Residue swaps in a 63-residue minibinder against a pyridoxal phosphate-dependent transferase

Target, pyridoxal phosphate-dependent transferase from the NPAAA clade (possibly a single domain of it): MQRNHDEVVKMGTMLAESWGTILGSPPEMCASMIMVGLPSKLCVMSDDDALRLRSYLRVYHAIEVPVYYQVLRNDDRDPRDKNGYITGYVRISHQVYNTVDDYQKLKTAINQLLEDGKICSGLPTE
Starting binder: MSELEKIAEEFVDYAKENNMTGFEMYDYMYENAPKDLSDEEFYELLDLTDKYWDEYIREKKAQ

Folding the sequences together gives this model.
């Protein structure tokens, strides 16, 4: 359990660094999962956008990953803190992401969307 | 309905009543899930909660 947590945090950190975001996990309770901020260019700006991205990844890339929307958080945080701009998060877990290749598949799918200039509201619906 | 299915529905209902985002619903579920669940039971609860949440968002969008 502790090893699985360390691995998911390591891989989530790699994703966050690649996307220029951060980890958005609540206080540690579960050893095997973590939230990772999505690039703001994807424009996850509603719960519908989050659902569209989750569905797209499942249908077109065979990637099962929950996607969550959060409003912009304008509070007393440090103005240099870029976390307030992150409105989309993926939840990764060791039960789904067992190998480095699993994390790379997710990374590649997201980066391809960015390269194509796609945003969540423009993704196909089912 | 299983105990976990009932709990998951209650989380989604609470999130609907309080106009939560998906992130807020997750935080609420994380803070309020029974503390004695095994890891496997907790993942099942998460999966069920996500399932009911996604169904809610689909229905809301269709209206």
């Amino acid at each position: 359990m502790q090893r699985n947590h360390d691995e998911v945090v390591k891989m989530g950190t790699m994703l966050a660094e690649s996307w220029g975001t951060i980890l958005g996990s609540p206080p540690e309770m579960c050893a095997s999962m973590i939230m990772v901020g999505l690039p703001s260019k994807l424009c996850v700006m509603s719960d519908d956008d989050a659902l569209r991205l989750r569905s797209y990844l499942r249908v077109y890339h065979a990637i099962e990953v929950p996607v969550y929307y959060q409003v912009l958080r304008n509070d007393d945080r440090d103005p240099r803190d870029k976390n307030g701009y992150i409105t989309g998060y993926v939840r990764i877990s060791h039960q789904v992401y067992n190998t480095v290749d699993d994390y790379q598949k997710l990374k590649t799918a997201i980066n391809q969307l960015l390269e194509d200039g796609k945003i969540c509201s423009g993704l196909p619906t089912e | 309905m299983s105990e976990l299915e009932k709990i998951a529905e209650e989380f989604v209902d609470y999130a609907k009543e309080n106009n939560m985002t998906g992130f807020e619903m997750y935080d609420y579920m994380y803070e309020n899930a029974p503390k004695d669940l095994s890891d496997e039971e907790f993942y099942e609860l998460l999966d069920l909660t996500d399932k009911y949440w996604d169904e809610y968002i689909r229905e809301k969008k269709a209206q």

The binder was docked against a mixed surface of the target. Strand residues M33, M35, Y68, Y69, Y89, R91 and S93 formed a largely greasy and aromatic floor. A neighbouring helical stretch carried charges of both signs: acidic D47 and D48, and basic R52, R54 and R58, with L51 among them. Loop residues, including M29 to S32, P66, Q70, V71, Q95, T125 and E126, lined the edges.

The starting binder met this surface with its second and third helices and the loop before the second. In that loop, T21 hydrogen-bonded through its side chain to the backbone of the target's Y69. F23 and Y26 covered M35 and Y68, and F42, Y43 and L46 covered M33. Further along the third helix, D50 and D54 formed salt bridges with the target's R91 and R54, and K61 formed one with its D48. Both the structures and the outcomes described here are computer predictions; no change in binding was measured. Each design was compared with the running best, which at the outset was the starting binder.

The first design carried one swap, D39→N, on the third helix. D39 had no lasting contact with the target. For the D39→N variant, we'd expect binding to be far weaker than the running best's. The complex was not modelled reliably, so N39 could not be assigned contacts. The swap removed a negative charge, but the contacts do not explain so large a predicted loss. The starting binder stayed the running best.

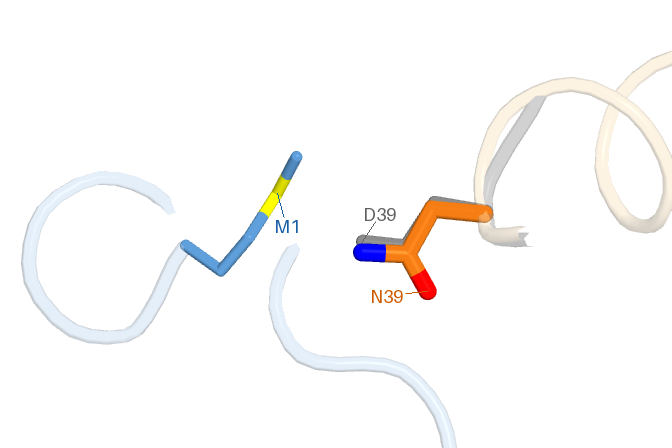
Close-up of D39→N, with the variant laid onto the earlier design's pose: old side chain gray, new one orange, target residue M1 blue. Here and below, any dashes link polar atoms that lie close in one sampled model; a bond that most other predictions lack is treated as absent in the text.

The second design combined D39→F with R58→I. R58 rested on the target's L51, with the like-charged R58 of the target close by. D39→F and R58→I, applied to this binder, were predicted to yield a binder of the target equivalent to the running best. F39 reached the target's M1, I58 kept the contact with L51, and the unchanged D50 gained contact with R54. Isoleucine is greasy, which probably let it replace the arginine against L51. Neither swap was carried forward.

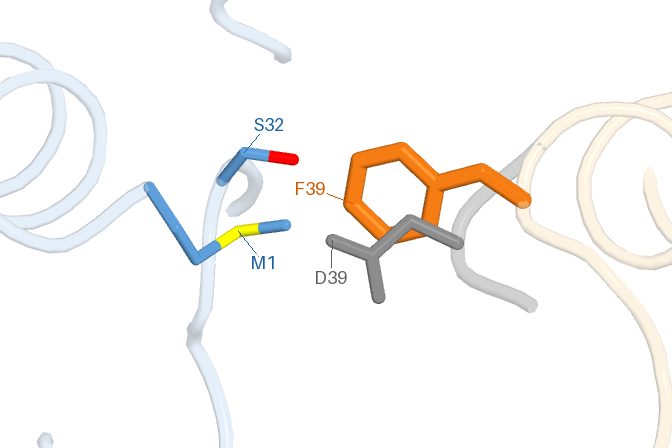
Close-up of D39→F, with target residues M1 and S32 drawn.

The third design carried E40→T, at a third-helix position where the glutamate only grazed the target's Q95. With E40→T, the binder may well bind the target just as before, according to the prediction. T40 made no lasting contact. Elsewhere, D50 gained contact with R54 and Y30 lost its contact with P27. The original side chain contributed little at the interface, which probably explains why shortening it mattered little. The running best was unchanged.

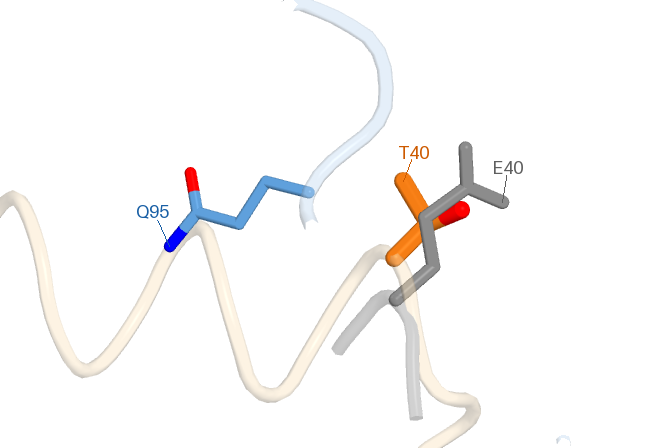
Close-up of E40→T, with target residue Q95 drawn.

The fourth design paired D47→A with R58→F. The binder's D47 had a faint contact with the target's R91, while its R58 lay on L51. In the D47→A, R58→F variant, predicted recognition of the target was much poorer. No dependable complex was modelled, so neither new side chain could be placed. Alanine removed a negative charge near R91, which may have contributed, but the pair does not show which swap was responsible. Neither was kept.

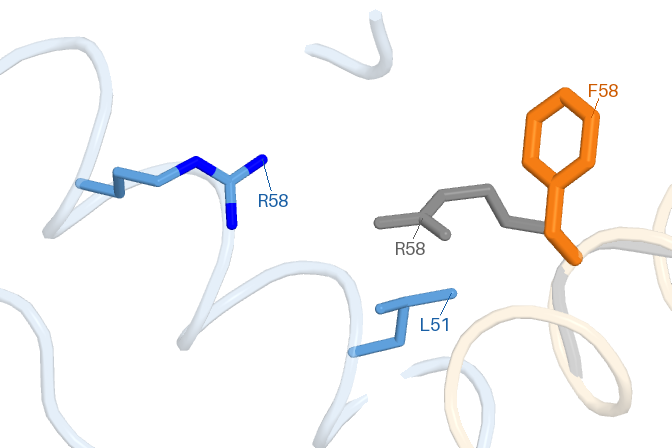
Close-up of R58→F, with the variant laid onto the earlier design's pose and target residues L51 and R58 drawn.

The fifth design paired Y43→L with K61→N, again on the third helix. Y43 hydrogen-bonded through its side chain to the backbone of S32 and lay against M33 and Q95. K61 formed a salt bridge with D48, but sat near the like-charged R52. For the Y43→L, K61→N variant, we'd expect binding to be stronger than the running best's. L43 made only light contact with M33, S93 and Q95, and N61 hydrogen-bonded to D48. Losing the lysine's charge near R52 may have helped, but the contacts as a whole had thinned and do not account for the gain. Both swaps were carried forward together, and this design became the running best.

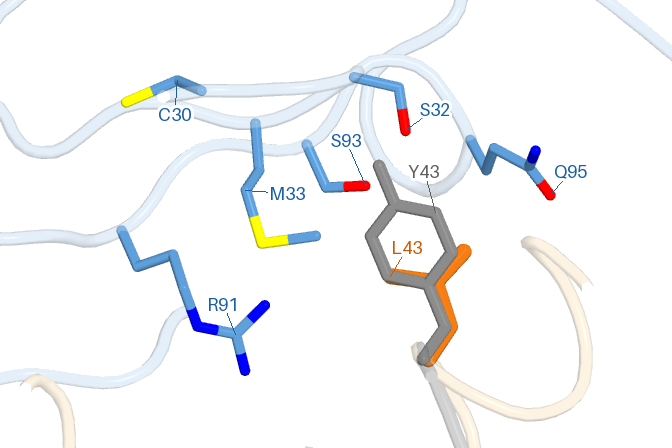
Close-up of Y43→L, with target residues C30, S32, M33, R91, S93 and Q95 drawn.

The sixth design changed the new asparagine, N61→R. N61 had hydrogen-bonded to D48 and rested against it. N61→R, applied to this binder, was predicted to yield a tighter binder of the target. R61 formed a salt bridge with D48 and reached T125, although R52 lay nearby with the same charge. Elsewhere, D50 gained a salt bridge with R54, and I57 gained contact with D48. A long, positively charged side chain probably suited the acidic D48 better than a short neutral one. The swap was kept, so the running best now carried L43 and R61.

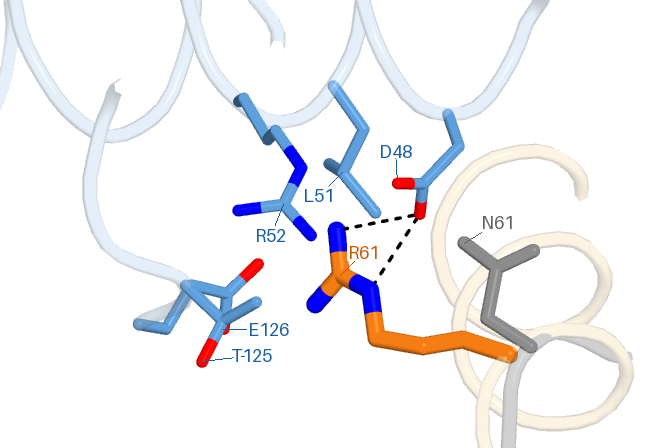
Close-up of N61→R, with target residues D48, L51, R52, T125 and E126 drawn.

The seventh design paired G22→R with D50→W. G22, at the start of the second helix, hydrogen-bonded through its backbone to the target's D47. D50 formed salt bridges with R54 and R91, hydrogen-bonded to Y68, and lay against Y68 and P66. With G22→R and D50→W, the binder may well bind the target far less avidly, according to the prediction. The new side chains had no reliable modelled positions. Tryptophan cannot supply the negative charge that D50 offered to two arginines, a likely part of the loss, though G22→R may also have contributed. The running best stood.

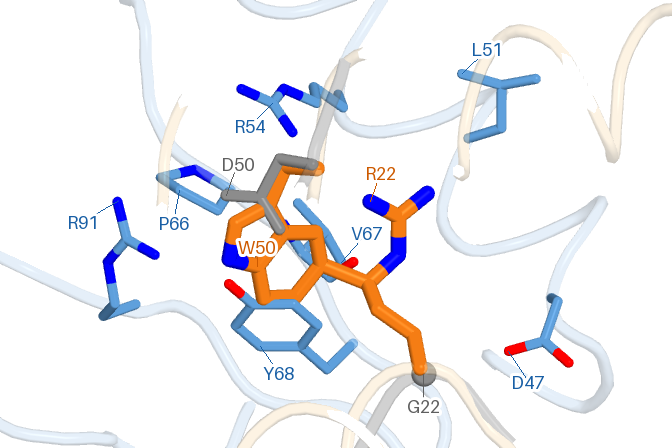
Close-up of G22→R and D50→W, with the variant laid onto the earlier design's pose and target residues D47, L51, R54, P66, V67, Y68 and R91 drawn.

The eighth design paired M20→D with D50→E. M20, in the loop, only brushed the target's D47, and D50 held the contacts just described. In the M20→D, D50→E variant, predicted recognition of the target was much poorer. Again, no trustworthy complex emerged. M20→D placed a negative charge near the acidic D47, which may have been unfavourable. Glutamate kept the charge of D50 but was longer, and the two effects cannot be separated. Neither swap was kept.

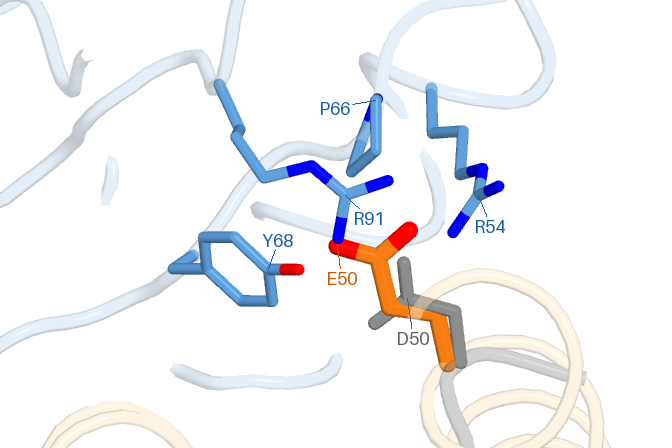
Close-up of D50→E, with the variant laid onto the earlier design's pose and target residues R54, P66, Y68 and R91 drawn.

The ninth design carried T21→D alone. T21 hydrogen-bonded through its side chain to the backbone of Y69 and touched Y69 and V71. For the T21→D variant, we'd expect binding to be far weaker than the running best's. D21 could not be placed with confidence. The swap put a negative charge next to G22, whose backbone met the acidic D47 of the target, so repulsion is a plausible cause. The running best remained in place.

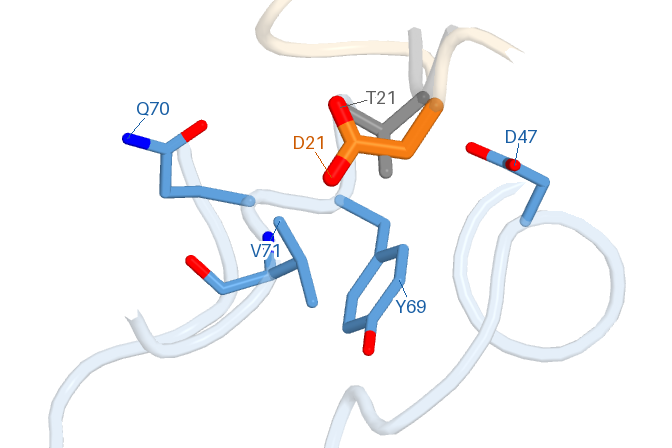
Close-up of T21→D, with the variant laid onto the earlier design's pose and target residues D47, Y69, Q70 and V71 drawn.

The tenth design paired Y30→F with L43→Y, the latter restoring the starting residue. Y30 touched M29 of the target, and L43 lay against M33 and Q95. Y30→F and L43→Y, applied to this binder, were predicted to yield a binder of the target equivalent to the running best. F30 made light contact with M29 and C30, and Y43 covered M33 and Q95 as the leucine had. The binder's D47 lost its salt bridge with R91. Both new residues kept a greasy or aromatic surface, probably enough at these positions. Neither was carried forward.

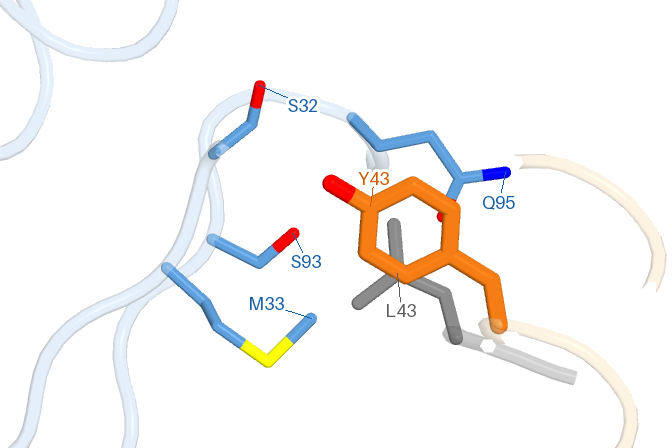
Close-up of L43→Y, with target residues S32, M33, S93 and Q95 drawn.

The eleventh design paired T21→F with D39→I. T21 held its hydrogen bond to the Y69 backbone, and D39 lightly touched C30, A31 and S32. With T21→F and D39→I, the binder may well bind the target far less avidly, according to the prediction. Neither new residue had a dependable position. Phenylalanine is bulkier than threonine and has no side-chain hydroxyl for the Y69 contact, a likely contributor, but the role of D39→I remains open. The running best was retained.

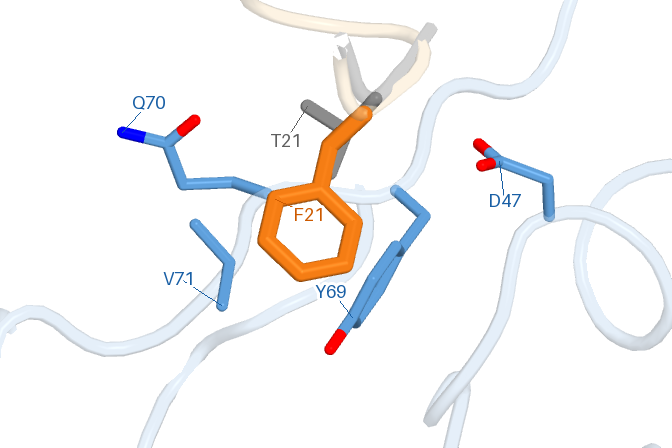
Close-up of T21→F, with the variant laid onto the earlier design's pose and target residues D47, Y69, Q70 and V71 drawn.

The twelfth design paired G22→N with R61→N. G22 supplied its backbone hydrogen bond to the target's D47, and R61 its salt bridge to D48 and contact with T125. In the G22→N, R61→N variant, predicted recognition of the target was much poorer. N22 lay against Y68 instead of bonding to D47, and N61 had only faint contact with D48 and L51. F23 also lost its backbone hydrogen bonding with Y69, F42 its contact with M33, and D50 its contact with Y68. Any side chain at G22 adds bulk, which may have disturbed this region, but the loss belongs to the pair. Neither swap was kept.

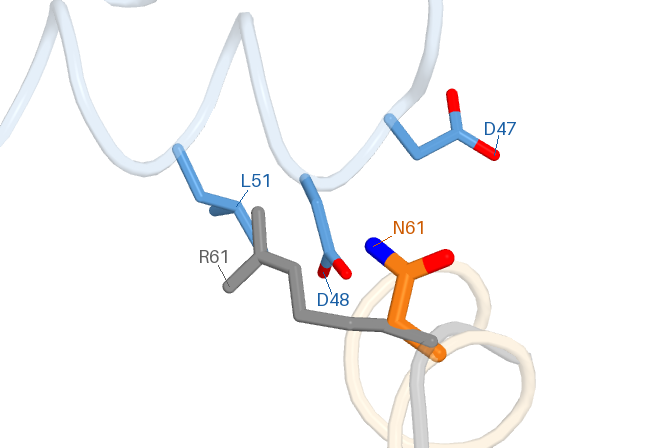
Close-up of R61→N, with the old binder laid onto the new pose and target residues D47, D48 and L51 drawn.

The thirteenth design paired D47→L with D54→E. The binder's D47 formed a salt bridge with R91, and D54 formed one with R54 while touching L51. For the D47→L, D54→E variant, we'd expect binding to be weaker than the running best's. L47 had no lasting contact, whereas E54 kept R54 and added a salt bridge with the target's R58. R61 gained contact with L51, but D50 lost R91 and Y68, and F23 lost Y68. Losing negative charge near R91 probably outweighed the added bridge. The running best did not change.

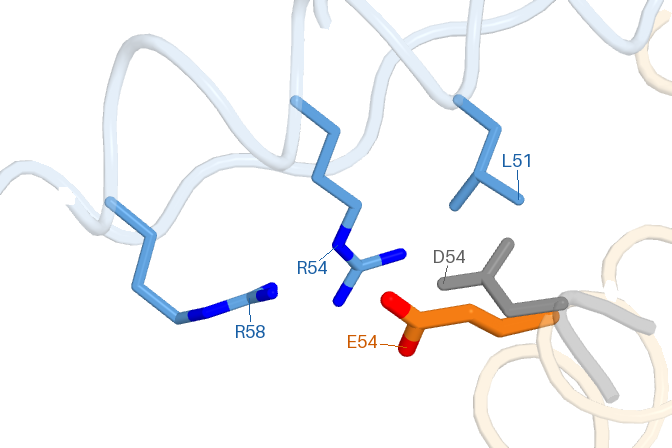
Close-up of D54→E, with target residues L51, R54 and R58 drawn.

The fourteenth design carried Y30→L alone, at the position where tyrosine touched M29. Y30→L, applied to this binder, was predicted to yield a binder of the target equivalent to the running best. L30 only grazed M29. Leucine is also greasy, so it probably suited the methionine well enough. The swap was not carried forward.

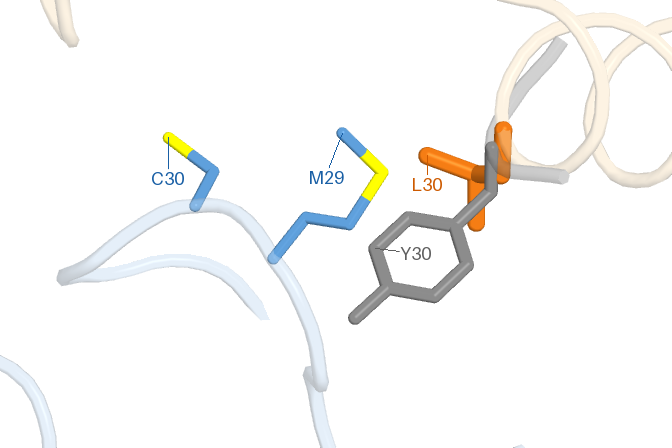
Close-up of Y30→L, with target residues M29 and C30 drawn.

The fifteenth design paired D50→F with W53→R. D50 held its contacts with R54, R91, P66 and Y68, and W53 lay against the target's D47. With D50→F and W53→R, the binder may well bind the target far less avidly, according to the prediction. F50 touched only Y68. R53 formed a salt bridge with D47, while I57 lost contact with D48. The new bridge evidently did not compensate, probably because phenylalanine left R54 and R91 without their acidic partner. The running best stayed as it was.

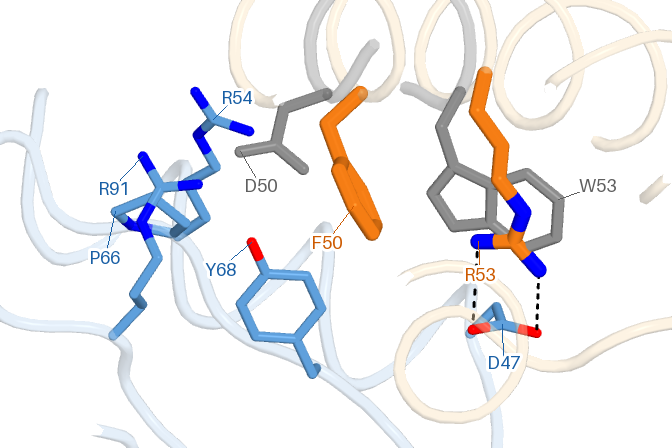
Close-up of D50→F and W53→R, with target residues D47, R54, P66, Y68 and R91 drawn.

The sixteenth design paired F23→H with L43→Q. F23 covered M35, Y68, Q70 and Y89 and shared backbone hydrogen bonding with Y69; L43 lay against M33 and Q95. In the F23→H, L43→Q variant, predicted recognition of the target was intact. H23 kept all of these contacts except Y68, and Q43 lightly touched M33, R91, S93 and Q95. The binder's D47 again lost its salt bridge with R91. Histidine is also aromatic, which probably helped it fill the place of F23. Neither swap was adopted.

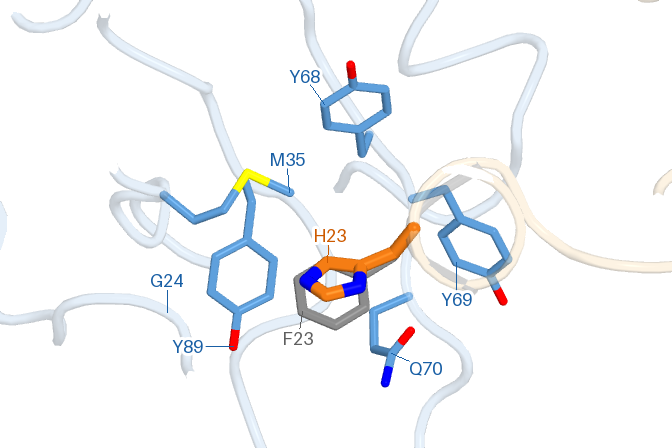
Close-up of F23→H, with target residues G24, M35, Y68, Y69, Q70 and Y89 drawn.

The seventeenth design paired F23→I with D47→H. F23 held the contacts just described, and the binder's D47 its salt bridge with R91. For the F23→I, D47→H variant, we'd expect binding to be far weaker than the running best's. I23 kept every contact of F23 and added Y69, while H47 had no lasting contact. D50 lost R54 and Y68, and D54 gained contact with R54. The loss of acidic contacts may have contributed, but the pair leaves the cause unsettled. Neither swap was kept.

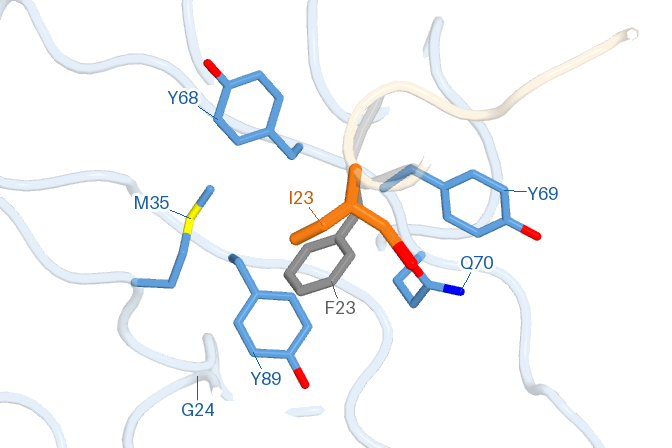
Close-up of F23→I, with target residues G24, M35, Y68, Y69, Q70 and Y89 drawn.

The overall best was therefore the sixth design, which differs from the starting binder by Y43→L and K61→R and is predicted to bind more strongly than it.

Final binder: MSELEKIAEEFVDYAKENNMTGFEMYDYMYENAPKDLSDEEFLELLDLTDKYWDEYIREKRAQ

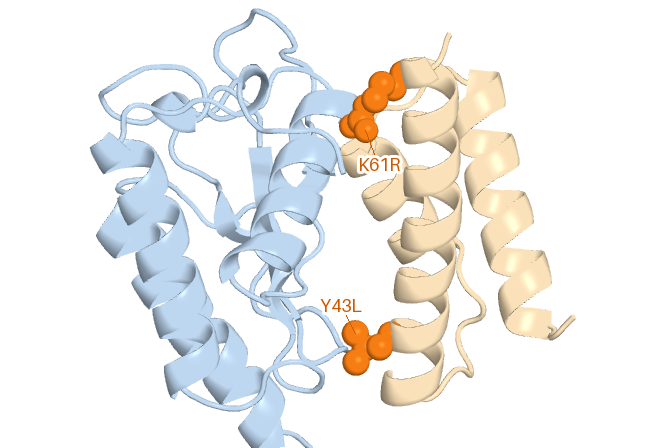
The whole final complex, with the target pale blue, the binder pale orange, and the side chains that differ from the start shown as orange spheres.

For this target, the predictions favor a binder that matches the greasy floor and the charged helix separately. At position 21 they favor a small, neutral, polar residue: threonine bonds to the Y69 backbone, aspartate alone was predicted to be far worse, and phenylalanine fared as badly in a pair. Glycine at 22 is best kept, since both replacements fell sharply, though always beside another swap. Position 23 calls for a side chain that covers M35 and Y89; histidine was tolerated, while isoleucine was tested only alongside a change at 47.

On the third helix, the predictions favor aspartate at 50, facing R54 and R91. Tryptophan, glutamate and phenylalanine there all came with large predicted losses, but never alone. An acidic residue at 47 also looks prudent, with less certainty: every replacement was paired and fared worse, yet two designs lost its salt bridge to R91 without a predicted penalty. Position 61 has the clearest positive lesson, because arginine facing D48 improved on asparagine as a single swap.

Other positions are more forgiving. Position 30 accepted phenylalanine or leucine, and position 43 accepted leucine, tyrosine or glutamine, with some of these seen only in pairs. Position 39 is a caution: it had little contact, yet asparagine alone was predicted to be far worse, while phenylalanine in a pair was not. The main things to avoid are added negative charge near the target's D47, bulk at 21 and 22, and loss of the acidic group that faces R54 and R91.